How can a small protein cover a surface where nonpolar side chains lie beside acidic ones? Shielding the former from water is favorable, while taking water from the latter costs energy. This problem arises at a site of helices and loops on the target, a DUF3846 domain-containing protein from Faecalibacterium. Every structure here is computed, and every outcome is inferred from those models rather than measured.

Target sequence: MDRYMIVIPAKNRAFNMKCDDGDSMKLETLQKLVGGPIEPVPALLSAEWAREKNVDGILLLVNEEGLMNERPLTNQRASEMTAAELVGPAVVAAKRGDELIGFAKPVVETICAEWL

Starting minibinder, 82 residues: SLMERTIGLLLRVRRGKEVTREEIEAILREVERAIREARDPEERRVYEAMRDALRAILRDGPDAVPDRELMEMLKLAVMVIL

The predicted pose of the binder on its target:
């Protein structure tokens, strides 16, 4: 079963990306997507919303160093999903224990339809 | 939870997604009941802000709630949802 993460650019349409490392995404892929070292930020979405087994929560992954940019672009959608001020591209992932995993396709569709 | 469902609906309205008046009114009724039944003042405060936002949307349309007010509500909700 394929799994996907959701990429939310600061100013462009969100898109899905198939996981490239089993249920998860390689660290270097995630770092490239967010533009730097990864900082996870908890989302206001509950795992019950997603109806996913063994998922402890939903996270947005962002560049840990994003606010160091001279002109950081506010990511309003990501900020609203976390109640935190986030800049730059964000990646939506599931937390499974200590792992970051993607979502099944129907769950991705639900998140995009209802929160994005 | 009701709080999460309400947040989801408010975000869908802001993004211009298809949300019917009936859906807004249904959640508003649940929120109004939650206000009456709330034992935690912080939880009640969040639901009161949600009630006011939903009423404003019904009265004035989908753009009735400014970004700043929505973010303030979401920050209060984090304190309750954890």

Each step mutates the best binder so far, called the incumbent, and is compared with it.

Step 1. What do R15K in helix 1 and L74P in helix 4 do to the starting design?

Result: The predicted effect is negative. Neither the start nor the variant is placed reliably on the target, so contacts offer no explanation. Proline may disrupt helix 4, but its effect is not isolated.

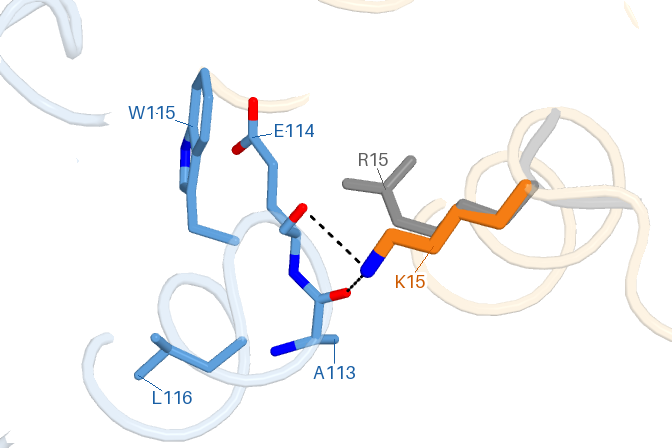
R15K near target residues Ala113 to Leu116, with the old binder laid onto the new pose, the old side chain gray, the new one orange and target residues blue. The close-ups each come from a single predicted structure, whose polar contacts are dashed; the text follows the consensus of the predictions, so the two can differ.

Step 2. How do L11N and R15E, both in helix 1, fare?

Result: They are predicted to impair binding. A nonpolar side chain turns polar and a charge is reversed, but the pose remains too uncertain to interpret.

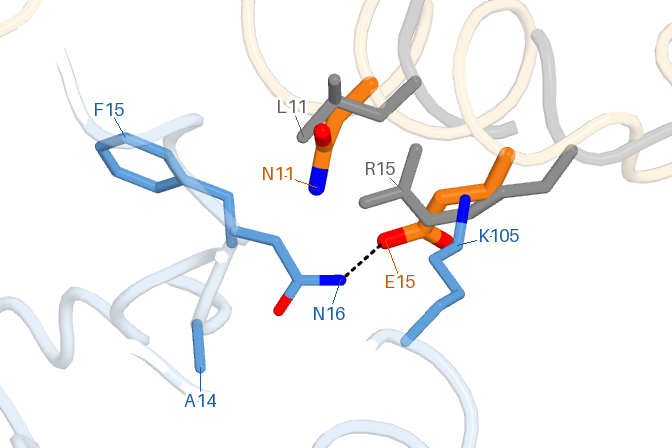
R15E and L11N with the target's Ala14, Phe15, Asn16 and Lys105, the old binder overlaid on the new pose.

Step 3. What follows from two charge reversals, E4R in helix 1 and K17E in the next loop?

Result: The variant is inferior by the score, again without a trustworthy pose to show why.

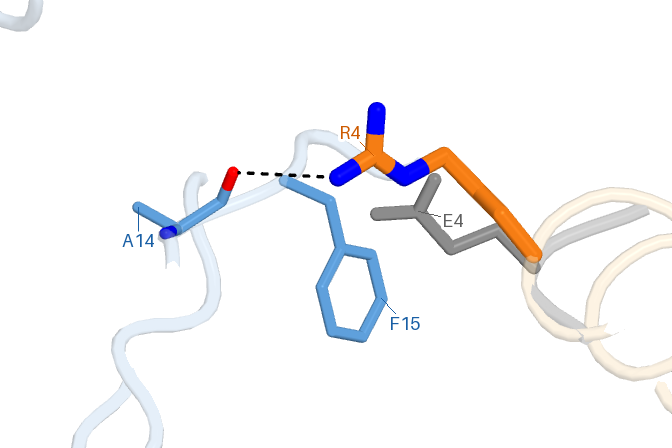
E4R with the target's Ala14 and Phe15, the old binder overlaid on the new pose.

Step 4. What does K17E do alone?

Result: It is predicted to be deleterious. Glutamate here is a liability even without E4R, although the uncertain placement leaves the cause open.

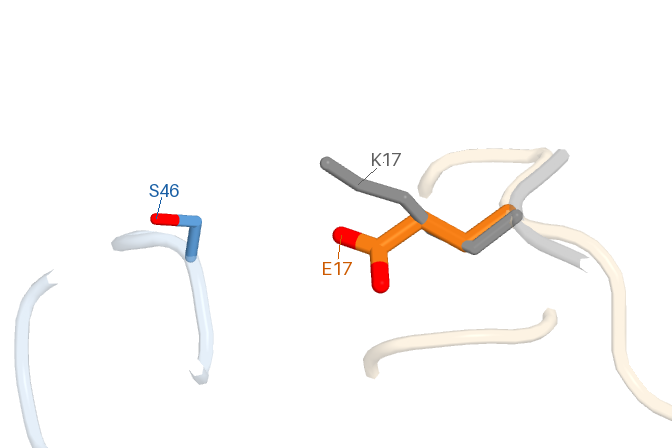
K17E with the target's Ser46, the old binder overlaid on the new pose.

Step 5. What happens when V78A shortens a side chain in helix 4?

Result: It is predicted to improve binding greatly, and the variant becomes the incumbent. The binder now has a credible pose, in which its Ala78 grazes the target's Leu44 and Ala83. Branched valine may have crowded this nonpolar patch, and alanine's stronger preference for helices may also help.

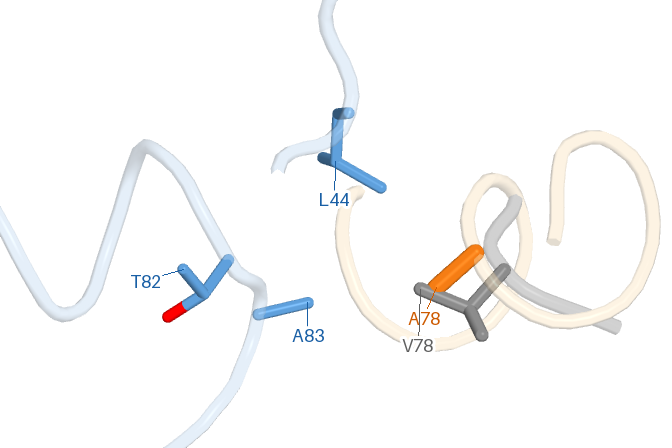
V78A with the target's Leu44, Thr82 and Ala83.

Step 6. What is the effect of R5Y in helix 1 with M71N in helix 4?

Result: The predicted effect is strongly negative, and the pose becomes uncertain. The binder's Arg5 has no lasting contact, whereas its Met71 lies against the target's Ser79, Glu80 and Ala83. Short, polar asparagine probably cannot cover that surface, though R5Y may contribute.

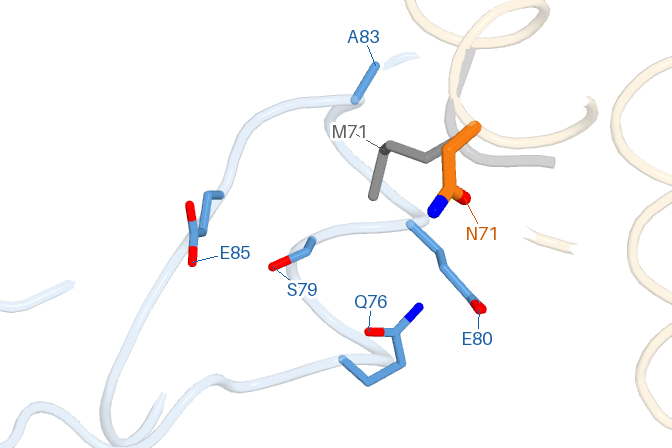
M71N with the target's Gln76, Ser79, Glu80, Ala83 and Glu85.

Step 7. How does the incumbent respond to R12Y in helix 1 plus K17I?

Result: Binding is predicted to be severely impaired. In the incumbent, Arg12 rests on the target's Glu114, and Lys17 donates a hydrogen bond to the backbone of the target's Cys112. Isoleucine's side chain cannot do this, and the variant has no dependable pose. Either lost positive charge could matter near this acidic end of the target.

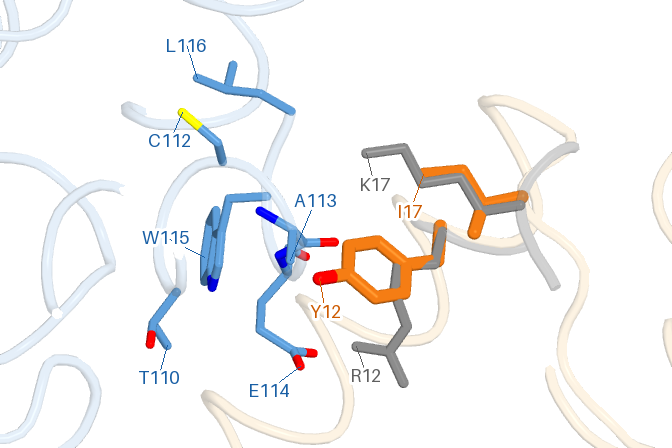
K17I and R12Y near the target's Cys112 to Leu116, the variant overlaid on the earlier pose.

Step 8. What comes of I57M in helix 3 and L70F in helix 4?

Result: The pair is predicted to be beneficial, and both are carried forward. Binder position 57 makes no stable contact either way. Leu70 only brushes the target's Glu80, while the larger Phe70 ring packs against it, a plausible but unisolated source of the gain. Elsewhere, the binder's Lys75 gains a salt bridge to the target's Glu85, and the binder's Asp67 meets the target's Gln76 while nearing the like-charged Glu80. The binder's Leu82 leaves the target's Pro42.

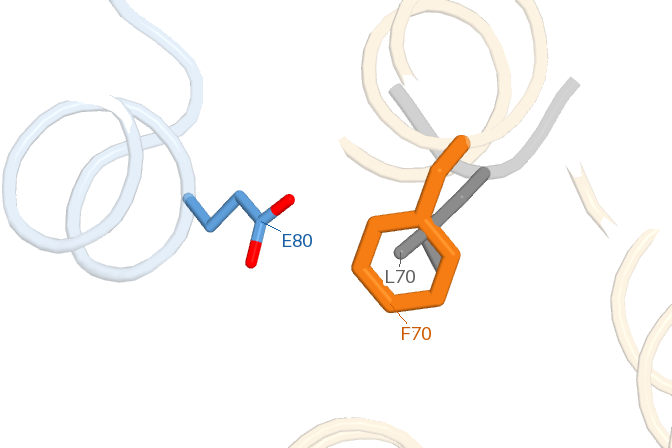
L70F with the target's Glu80.

Step 9. What if I27M in helix 2 accompanies M71R?

Result: This variant is far inferior by the score. Binder position 27 stays out of steady contact. Met71 spans the target's Ser79, Glu80, Ala83 and Ala84, but Arg71 merely skims the target's Gln76, and the Lys75 salt bridge disappears. New contacts from the binder's Glu4 and Leu82 to the target's Ser46 and Pro42, respectively, do not compensate. A charged tip probably suits the alanine patch poorly, despite the glutamates nearby.

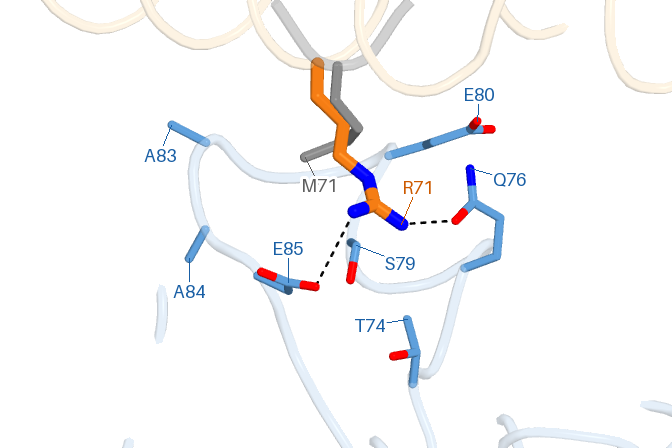
M71R with target residues including Gln76, Ser79, Glu80, Ala83 and Ala84.

Step 10. How do L74F and, at the binder's C-terminus, L82K compare with the incumbent?

Result: They are predicted to impair binding. The binder's Leu74 contacts the target's Leu44, Glu80 and Ala83, and Phe74 loses Ala83. Lys82 also gives up the contact that Leu82 makes with the target's Leu44. Either loss of nonpolar packing could be responsible.

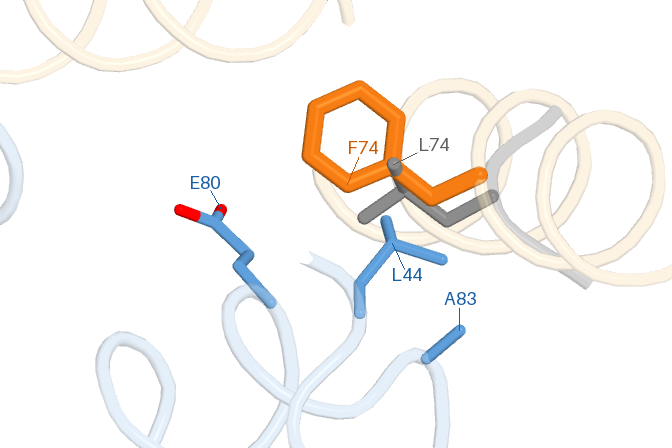
L74F with the target's Leu44, Glu80 and Ala83.

Step 11. What does L74H do by itself?

Result: It is predicted to be highly deleterious. Leucine's packing against the target's Leu44, Glu80 and Ala83 gives way to an unreliable pose. A flat, polar imidazole seems a poor match for this largely nonpolar spot.

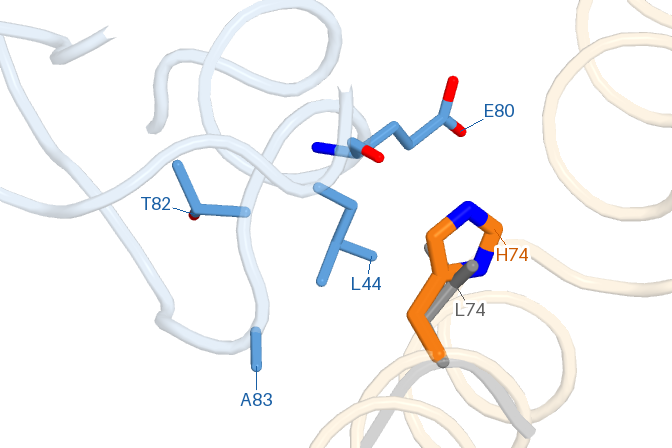
L74H with the target's Leu44, Glu80, Thr82 and Ala83.

Step 12. What about two loop mutations, R39T and A64G?

Result: The predicted effect is positive, and both join the incumbent. Neither position engages the target consistently before or after, so contacts do not explain the gain. An effect on the binder's own loops is possible.

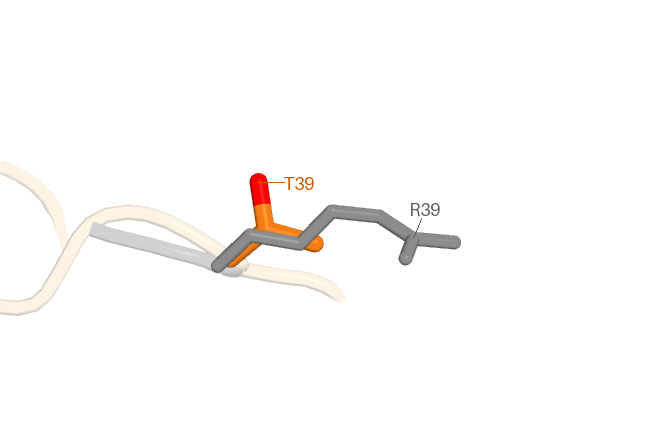
R39T, with no target residue close enough to draw.

Step 13. How does R14Y in helix 1 fare together with M71H?

Result: The pair is predicted to impair binding sharply, leaving no reliable pose. It removes both the binder's Arg14, which forms a salt bridge with the target's Glu80, and the methionine covering the adjoining patch. The two effects cannot be separated.

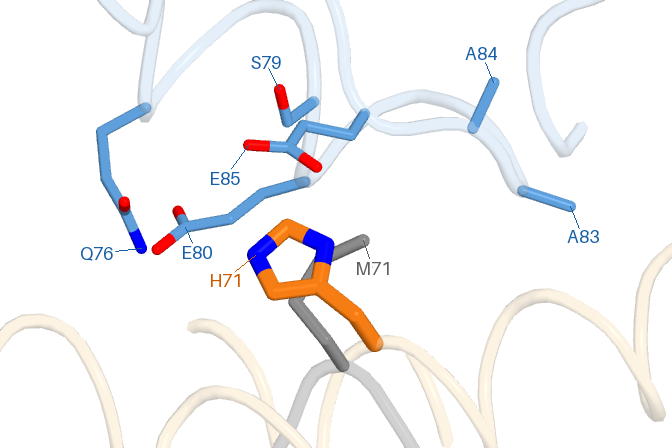
M71H with target residues including Ser79, Glu80, Ala83 and Ala84.

Step 14. What is the effect of K17V alone?

Result: The predicted effect is strongly negative. In this incumbent, Lys17 lightly touches the target's Cys112, Ala113 and Leu116, whereas Val17 reaches only Ala113. Such faint contacts hardly explain so large a drop. Lysine's reach and charge near the end of the target chain may matter, or valine may strain the loop.

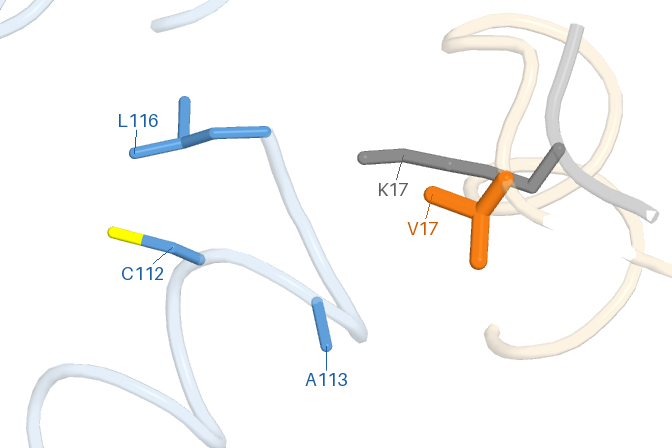
K17V with the target's Cys112, Ala113 and Leu116.

Step 15. What happens when L74H comes with R5I?

Result: The variant is far inferior by the score and cannot be placed with confidence. The binder's Arg5 has no regular partner on the target, and step 11 suggests that replacing Leu74 with histidine is enough to account for the decline.

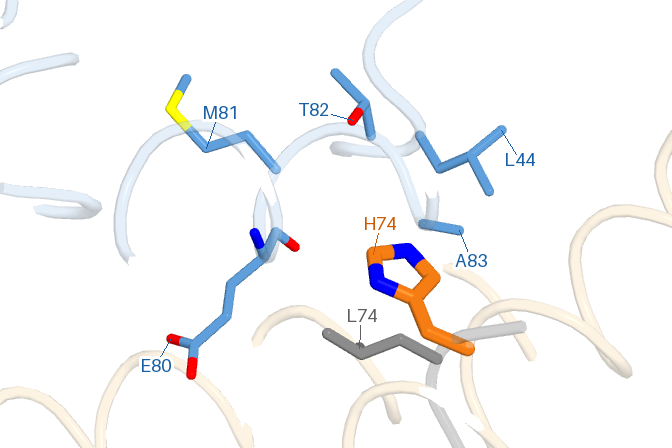
L74H with the target's Leu44 and Glu80 to Ala83.

Step 16. What do R15Y and M71R do together?

Result: They are predicted to be strongly deleterious, and the pose is uncertain. The binder's Arg15 forms a salt bridge with the target's Glu80, hydrogen-bonds to its Trp115 backbone and leans on its Leu116. Neutral tyrosine cannot supply the salt bridge, but M71R also features in the large drop at step 9, so the share due to R15Y is unknown.

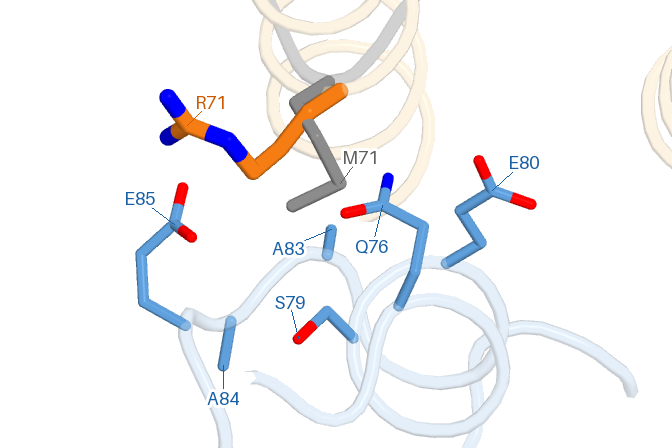
M71R near the target's Ser79, Glu80, Ala83 and Ala84, the variant overlaid on the earlier pose.

Step 17. How does the design respond to K17R and L74I?

Result: Binding is predicted to be greatly impaired. The binder's Arg17 gains a hydrogen bond to the backbone of the target's Cys112, but Ile74 loses the target's Leu44 and Glu80, keeping only Ala83. Isoleucine's branching next to the backbone is the likelier cause, although neither mutation is tested alone.

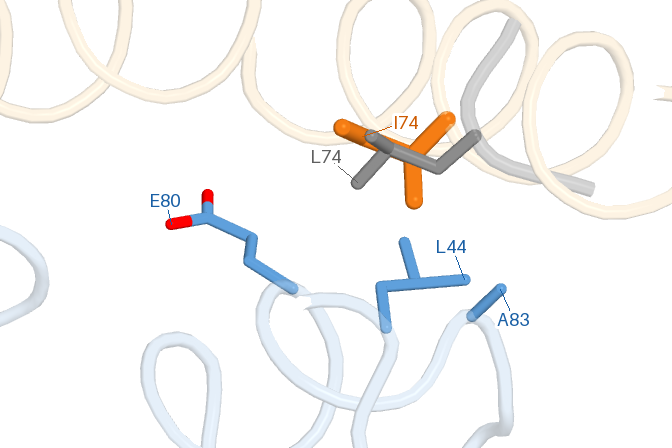
L74I with the target's Leu44, Glu80 and Ala83.

Step 18. What if R15Y is paired with M71L?

Result: The predicted effect is negative and large, with no dependable pose. Leucine keeps binder position 71 nonpolar, yet may not follow the target's surface as flexible methionine does. Losing Arg15's salt bridge and hydrogen bond could equally explain the outcome.

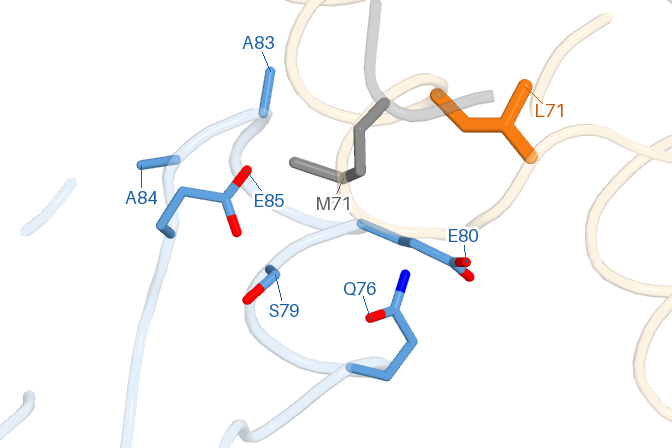
M71L near the target's Ser79, Glu80, Ala83 and Ala84, the variant overlaid on the earlier pose.

The best design overall is the incumbent from step 12, carrying R39T, I57M, A64G, L70F and V78A. It is far superior to the start by the score, and its interface is predicted with confidence.

Final sequence: SLMERTIGLLLRVRRGKEVTREEIEAILREVERAIREATDPEERRVYEAMRDALRAMLRDGPDGVPDREFMEMLKLAAMVIL

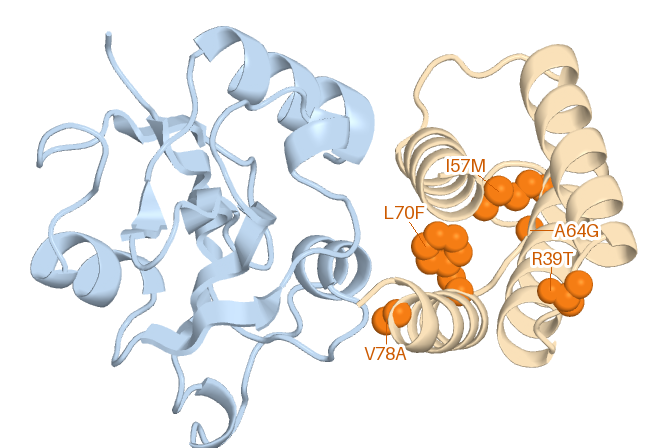
The final complex, with the target pale blue, the binder pale orange and side chains that differ from the start as orange spheres.

The predictions favor a binder whose helix 4 fits closely over the target's Leu44, Ser79, Glu80, Ala83 and Ala84. That means small alanine at binder position 78, leucine at 74 and flexible methionine at 71, with phenylalanine at 70, though the evidence for 70 and 71 comes from paired mutations. The binder's Leu82 adds packing on the target's Leu44, as do the binder's Glu4 and Ile7 on the target's Leu45, and the binder's Leu11 on the target's Glu80.

Around this core, the models favor long, positive side chains. The binder's Arg14 and Arg15 pair with the target's Glu80, and Lys75 with the target's Glu85, while the binder's Arg12, Arg15 and Lys17 meet the end of the target chain. The changes to avoid, by these predictions, are valine at binder position 78, polar or differently shaped residues at 71 and 74, glutamate or branched nonpolar residues at 17 and, less certainly, loss of the interface arginines.